Scientist: The target is a Bacillota demethylmenaquinone methyltransferase / 2-methoxy-6-polyprenyl-1,4-benzoquinol methylase: MAELLMKNIKAIACDRLAVQSMDHMNNGAGCHHPARVLNGCEGKSDWDTGLNDSGDTWKEKVAAFFDHMAPGWDVRLVTNDAKINLILDSAGVKEHTVVLDVACGTGVLFPFFLERNAAHVIGVDISPQMALIAAQKHLDPRIEVICGDIETIPVRRLCDCCVIYNAFPHFEDPQRLIARLLQWLKPEGRLTIAHSMSLEALRRHHAGHARHISREMLSADEMAEMLAPWFTVDTKISDDEKYIVSGGRSTR

The starting binder is a nanobody: QVQLQESGGGLVQAGGSLRLSCAASGTIFRLSSSGWYRQAPGKERELVAGINAFGGTYYADSVKGRFTISRDNAKNTVYLQMNSLKPEDTAVYYCAVSTSLNRLRGGDYDYWGQGTQVTVSS

Folding the sequences together gives this model.
């Protein structure tokens, strides 16, 4: 998971949402004595202890992890506009596009979709805290934010483009996710899976702090192979700085 | 799995007041947007009032100043306070909930109640 600094995000909005969210999370996940502050367990945070030993599902662990990380997320967020715009060029985001942003976090991509005159943006995140921040920060009526599980929420409208940015390893079953996204995509729709770091950096990042909620990321070739039954993959970029696999839905 | 149950409808004289309630089952209510729709016989369903997860509100021009939408997250309930009722307010009123955090008007709602009749007599 990349931490990116967003230039235009106000700390006041994040602080307000984080305070509300932290109260909710602390009531659900903490230890029962004075040492239940996030660093009260030896060498472990409360989220690690509660998640790993609670019998929580993969999705519950992902939601809890990002709820814990959401306070101050945008302050730590560093964006590369050129990299993001290359990803969105590959995704085909343009005027009149209906975009599905899967695992949208705090909405880092939303300003870029709007600058390209997207007709509608549906951001989905399983983390209540991430989704609340995204919805509070992004007031344009073209933006809709859903807190929920992309695999089970109702399909609202078919989308031209689906983007999974810096999030694909957090999905337990890539095949199940892809099958679900086919229900969200128009027959001519495009799926783009991208990261703002190299495959090597991404694998190292997810082998550490986030390993219990991350699968090892596929190479661009392996990803294209996974998508091939349903997509014509015409973009495969995996270099020292970024990872982009994008394809249009096959008509066959 | 959200289920919605409306209550508080009925017969009232013009100029009177009613308060509609919609109880939602499920913990996603505080992370949702809610709305009240109405449908008179022979007319299309119209959004009367909306409230998002942050407490922002929307009102149709025909009810602005007379109706107030509110929510109580502890009770998983959204309310519509209807004051200064007019015969043209007669309709079946439907509670609707969207999984979107920020919906105030228009668009698709995911879950719907069965409706409660409001009849305003002259």
């Amino acid at each position: 998971m990349a931490e990116l600094l967003m230039k235009n995000i106000k700390a006041i909005a994040c602080d307000r949402l984080a305070v509300q969210s932290m109260d909710h999370m602390n009531n659900g996940a903490g230890c029962h004595h004075p040492a239940r502050v996030l660093n009260g367990c030896e060498g472990k945070s409360d989220w690690d202890t509660g998640l790993n030993d609670s019998g929580d599902t993969w999705k519950e662990k992902v939601a809890a992890f990002f709820d814990h990380m959401a306070p101050g997320w945008d302050v730590r967020l560093v964006t590369n506009d050129a990299k993001i715009n290359l990803i969105l060029d590959s995704a085909g985001v343009k005027e009149h596009t209906v975009v599905l942003d899967v695992a949208c976090g705090t909405g880092v991509l939303f300003p870029f979709f709007l600058e390209r005159n997207a007709a509608h943006v549906i951001g989905v995140d399983i983390s209540p805290q991430m989704a609340l921040i995204a919805a509070q920060k992004h007031l344009d009526p073209r933006i809709e934010v859903i807190c929920g599980d992309i695999e089970t929420i109702p399909v609202r409208r078919l989308c031209d483009c689906c983007v999974i940015y810096n999030a694909f390893p957090h999905f337990e079953d890539p095949q199940r996710l892809i099958a679900r996204l086919l229900q969200w995509l128009k027959p001519e729709g495009r799926l783009t899976i991208a990261h703002s770091m190299s495959l090597e950096a991404l694998r190292r990042h997810h082998a550490g702090h986030a390993r219990h909620i991350s699968r090892e990321m596929l190479s661009a070739d392996e990803m294209a192979e996974m998508l091939a039954p349903w997509f014509t993959v015409d973009t495969k970029i995996s270099d020292d700085e970024k990872y982009i696999v994008s394809g249009g839905r096959s008509t066959r | 799995q959200v289920q919605l149950q409306e209550s508080g409808g009925g017969l009232v004289q013009a100029g009177g007041s009613l308060r509609l309630s919609c109880a939602a089952s499920g913990t996603i209510f505080r992370l949702s947007s809610s709305g009240w729709y109405r449908q008179a016989p022979g007319k299309e369903r119209e959004l009367v009032a909306g409230i998002n997860a942050f407490g922002g509100t929307y009102y149709a021009d025909s009810v602005k100043g007379r109706f107030t939408i509110s929510r109580d997250n502890a009770k998983n309930t959204v309310y519509l306070q209807m004051n200064s009722l007019k015969p043209e307010d007669t309709a079946v009123y439907y509670c609707a909930v969207s999984t979107s955090l920020n919906r105030l008007r228009g668009g698709d709602y995911d879950y719907w109640g069965q409706g409660t009749q409001v009849t305003v007599s002259s």

Where do they meet?

Colleague: All structures and binding effects here are inferred by computation, not measured. Numbering runs sequentially along each chain, without an antibody scheme.

The target offers a helical face (P128, A131, L132, A135, Q136), a strand running from I143 to C147, and a loop bearing P154 and R156. The binder's L31 in CDR1 and F54 in CDR2 rest on the helical face, while CDR3 reaches all three regions.

Scientist: What does R30N+S100D do?

Colleague: It gives a large predicted loss. In the parent sequence, CDR1's R30 has no lasting target contact, while CDR3's S100 hydrogen-bonds to target E144 and R156. The mutant cannot be placed reliably, so its contacts are unknown. Aspartate may repel E144, but the effects of the two swaps cannot be separated.

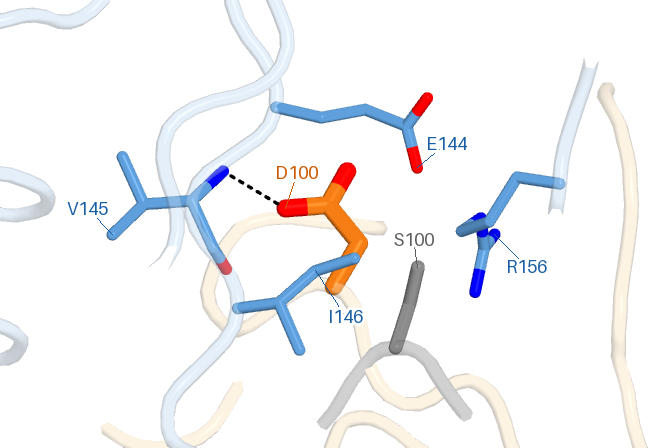
S100D is shown by target E144, V145, I146 and R156, with the old side chain gray, the new one orange and target residues blue. These views use one predicted model apiece and draw its polar contacts as dashes; the discussion ignores those that don't recur across predictions.

Scientist: And L101G?

Colleague: That is predicted to be strongly deleterious. L101, in CDR3, lays its side chain against target A131, L132 and A135, and its backbone hydrogen-bonds to that of target V145. No dependable bound arrangement emerges with glycine, which probably both empties a hydrophobic patch and loosens the backbone pairing.

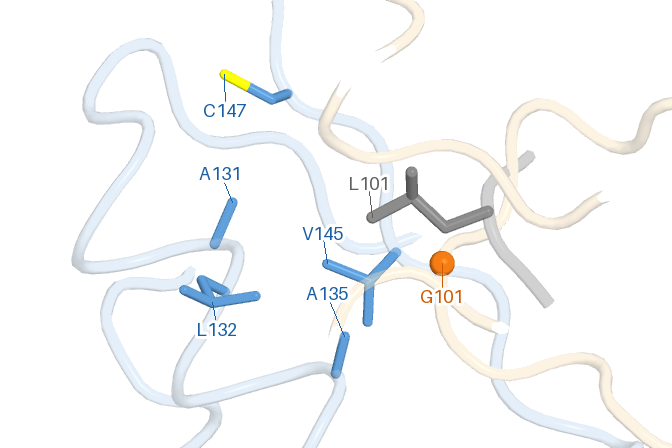
L101G is shown with target A131, L132, A135, V145 and C147.

Scientist: How about S100R?

Colleague: This mutant is expected to be a much weaker binder. Arginine could in principle pair with target E144, but the modelled complex is too uncertain to show any replacement for serine's hydrogen bonds. The long side chain may not fit, and it would bring positive charge near target R156.

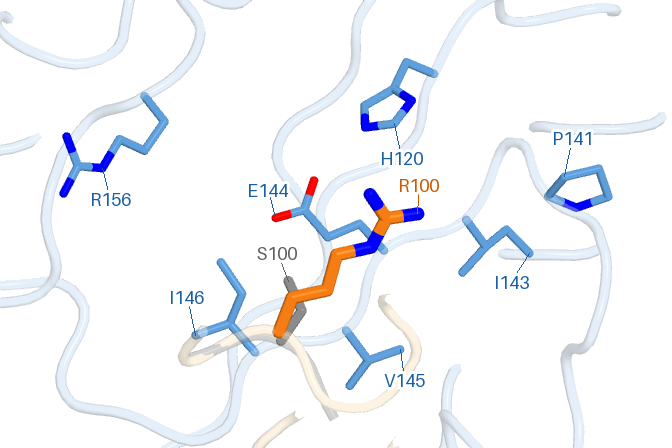
S100R appears with target residues including E144, I146 and R156.

Scientist: What happens with S100W+L101F?

Colleague: A large loss is predicted, with no trustworthy docking geometry. Aromatic rings replace both the serine bonded to target E144 and R156 and the leucine against the helical face. Crowding is plausible, though this pair alone cannot say where.

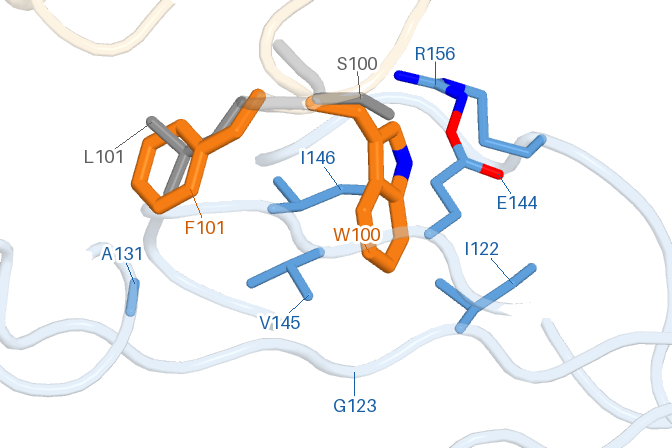
S100W+L101F is overlaid on the parent sequence's pose, near target A131, E144, V145 and R156.

Scientist: And L31F+L101H?

Colleague: The combination is predicted to be highly deleterious. Both leucines touch target L132 in the parent sequence, and L31 also meets target P128. Where their replacements would sit is unresolved. Histidine's polar ring may suit this greasy surface poorly, and phenylalanine's bulk could contribute.

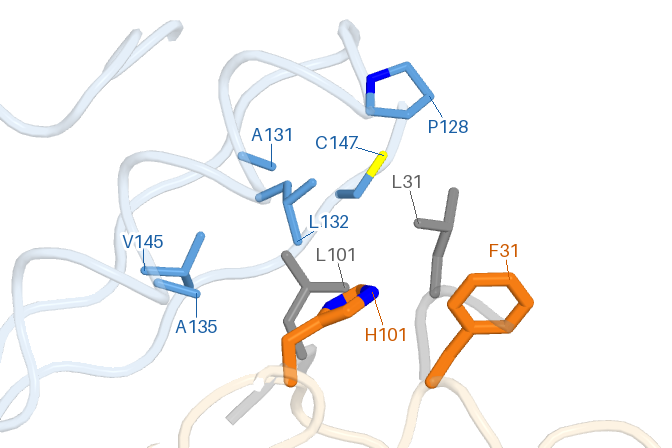
L31F+L101H is drawn with target P128, A131, L132, A135, V145 and C147.

Scientist: What about L31V+N102D?

Colleague: It is expected to be a weaker binder. V31 keeps target P128 and trades L132 for C147. In CDR3, N102 touches target A135 and hydrogen-bonds to the backbone of I143 and V145, whereas D102 makes no persistent contact. Binder S100 also loses its hydrogen bonds to target E144 and R156. Aspartate lacks asparagine's hydrogen-bond donor, which could explain this, though the valine may share the responsibility.

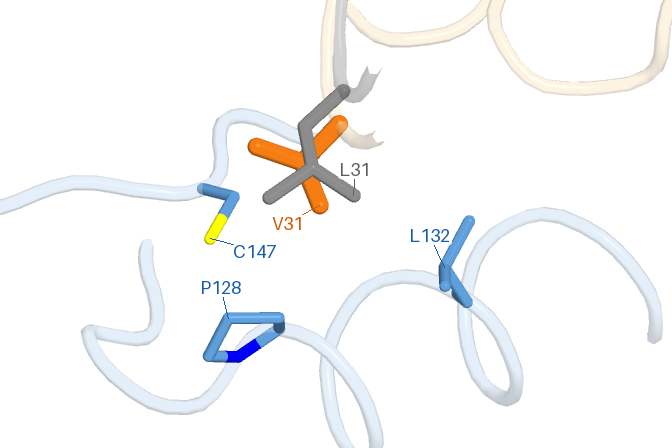
L31V is shown beside target P128, L132 and C147.

Scientist: How does S100W+L101W fare?

Colleague: It brings a large predicted loss. The parent sequence fits serine against the target's strand and leucine against its helical face, but the mutant has no well-defined placement. Adjacent tryptophans are probably too bulky for such a close approach.

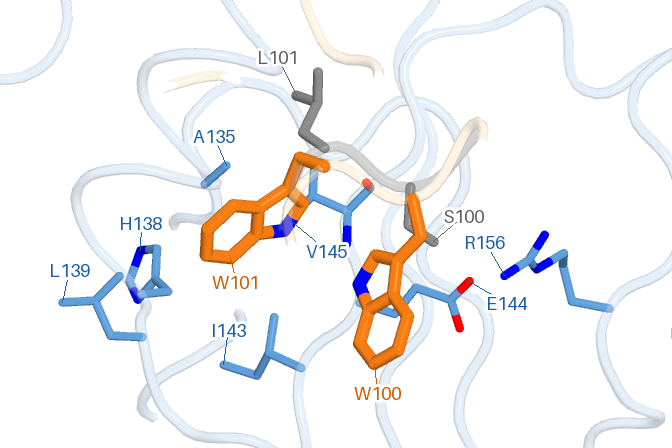
S100W+L101W appears with target residues including A135, I143, E144, V145 and R156.

Scientist: And L101F by itself?

Colleague: Alone, it is predicted to be severely deleterious, so this swap needs no tryptophan beside it to do harm. Leucine's fit against target A131, L132 and A135 gives way to an uncertain complex. Hydrophobicity seems insufficient here: a flat ring may not fit where a branched chain does.

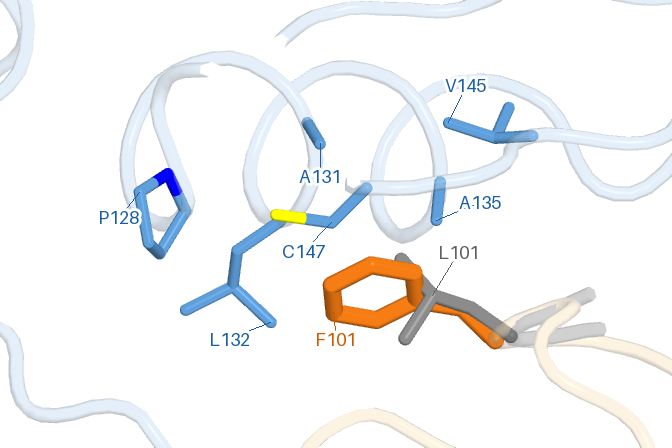
L101F is drawn with target P128, A131, L132, A135, V145 and C147.

Scientist: What does N102S do?

Colleague: The mutant is expected to be a far weaker binder, and its contacts cannot be assigned reliably. Serine can form hydrogen bonds, but it is probably too short to reproduce the amide's links to the backbone of target I143 and V145.

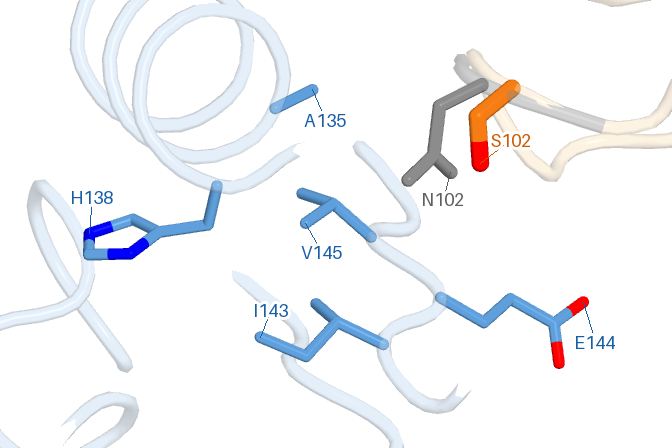
N102S is shown with target A135, H138, I143, E144 and V145.

Scientist: How about I28D?

Colleague: That is predicted to be beneficial, and D28 joins the parent sequence. Neither residue at this CDR1 position makes a lasting target contact. Elsewhere, binder R103 comes near the like-charged target R157, which is hardly favorable. The contacts do not explain the gain.

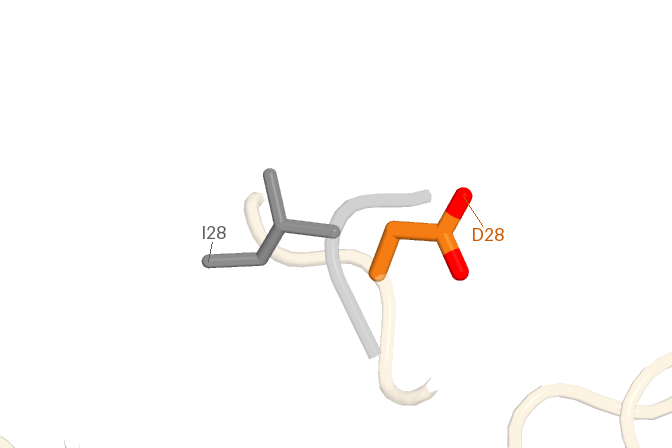
I28D is shown with no target residue near enough to draw.

Scientist: And N102T on that background?

Colleague: It gives a predicted loss. Threonine only grazes target A135, I143, E144 and V145, without asparagine's hydrogen bonds to the backbone. Binder D108 also loses contact with target R156, and binder R103 moves away from target R157. As with serine, a short hydroxyl side chain seems a poor substitute for the amide, so N102 stays.

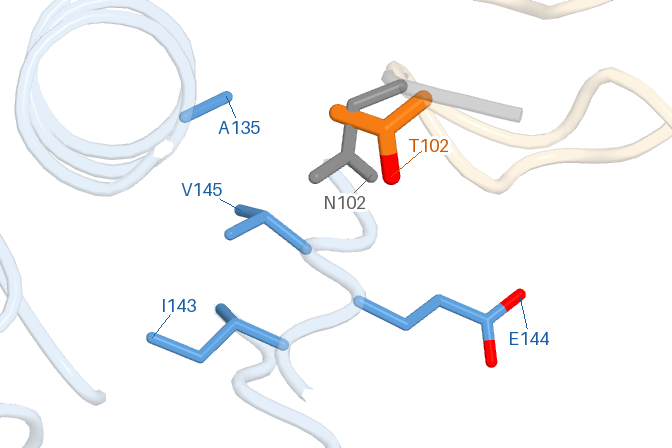
N102T appears beside target A135, I143, E144 and V145.

Scientist: What happens with D110S?

Colleague: It is predicted to be neutral. D110, in CDR3, rests against target P154 and forms a salt bridge with R156. Serine keeps only the proline contact, suggesting that the bridge adds little overall, perhaps because water competes for those charges. The parent sequence retains D110.

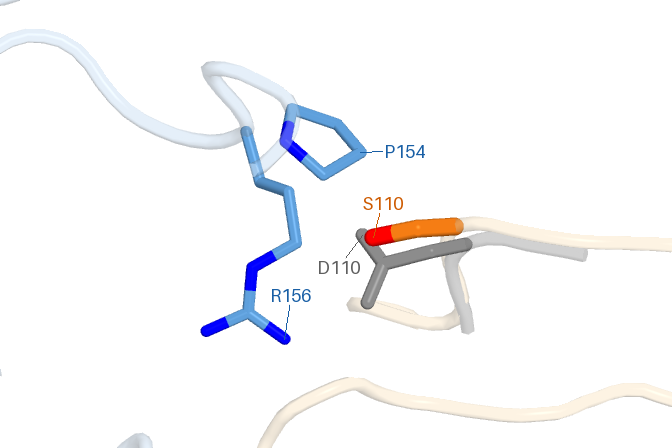
D110S is drawn with target P154 and R156.

Scientist: What about T99V+R103V?

Colleague: This CDR3 pair gives a predicted gain, and both swaps are carried forward. T99 hydrogen-bonds to target R156, whereas the similarly sized but nonpolar V99 nestles against target I146 and P154. R103 forms a salt bridge with target E144 but lies near target R157, while V103 just brushes E144. Better hydrophobic packing, relief of repulsion, or both may outweigh the lost polar contacts. Neither swap can be credited alone.

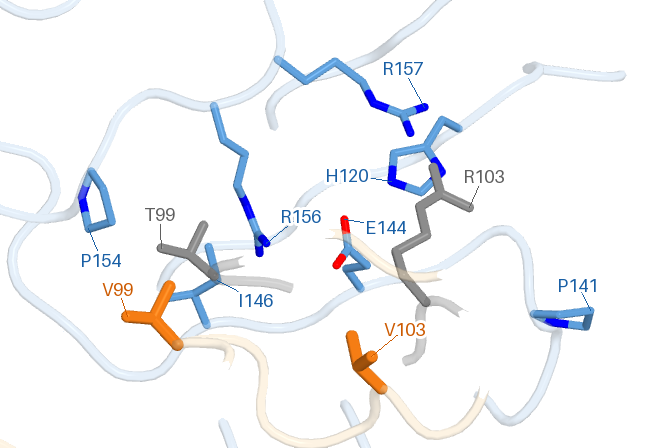
T99V+R103V is shown with target residues including E144, I146, P154, R156 and R157.

Scientist: And F54L?

Colleague: The mutant is expected to be a stronger binder and becomes the parent sequence. In CDR2, F54 contacts target L132, A135 and Q136, while L54 keeps A135 and Q136. Leucine may sit more comfortably on the helical face, though the contacts alone do not show why it helps.

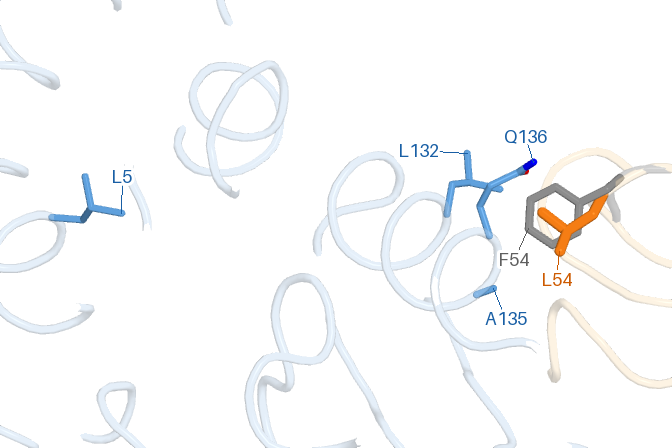
F54L is drawn with target L5, L132, A135 and Q136.

Scientist: Which design comes out best overall?

Colleague: The one carrying I28D+F54L+T99V+R103V, with a confidently modelled interface and a large predicted gain over the start: QVQLQESGGGLVQAGGSLRLSCAASGTDFRLSSSGWYRQAPGKERELVAGINALGGTYYADSVKGRFTISRDNAKNTVYLQMNSLKPEDTAVYYCAVSVSLNVLRGGDYDYWGQGTQVTVSS

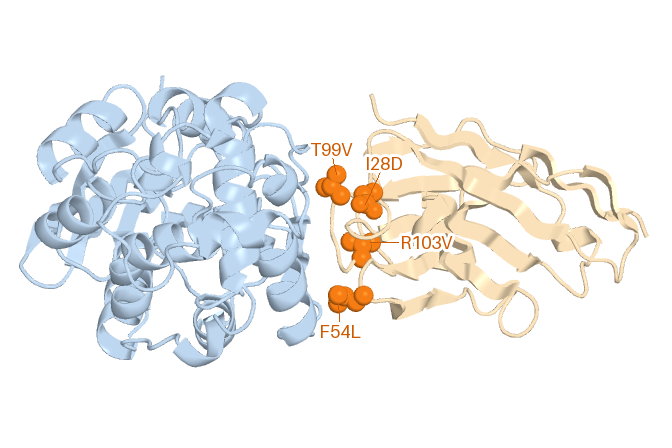
The whole final complex has the target in pale blue, the binder in pale orange and the side chains changed by I28D+F54L+T99V+R103V as orange spheres.

Scientist: So what does this target want from a binder?

Colleague: The predictions favor a closely fitted CDR3 core. Small, polar S100 bonds to target E144. L101 covers the hydrophobic patch between helix and strand while pairing with the backbone of target V145. The amide of N102 engages the backbone of target I143 and V145.

Around that core, they favor aliphatic side chains: L31 and L54 on the helical face, and V99 against target I146 and P154, in combination with V103. Binder S98, D108 and D110 contact target R156, although D110's salt bridge appears dispensable. Binder D28 is favored for reasons that remain unclear.

On the binder, they argue against arginine at 100, glycine or phenylalanine at 101, and serine or threonine at 102. Aspartate at 100 or 102, tryptophan at 100 or 101, and histidine at 101 also look risky, though they appear only in paired swaps.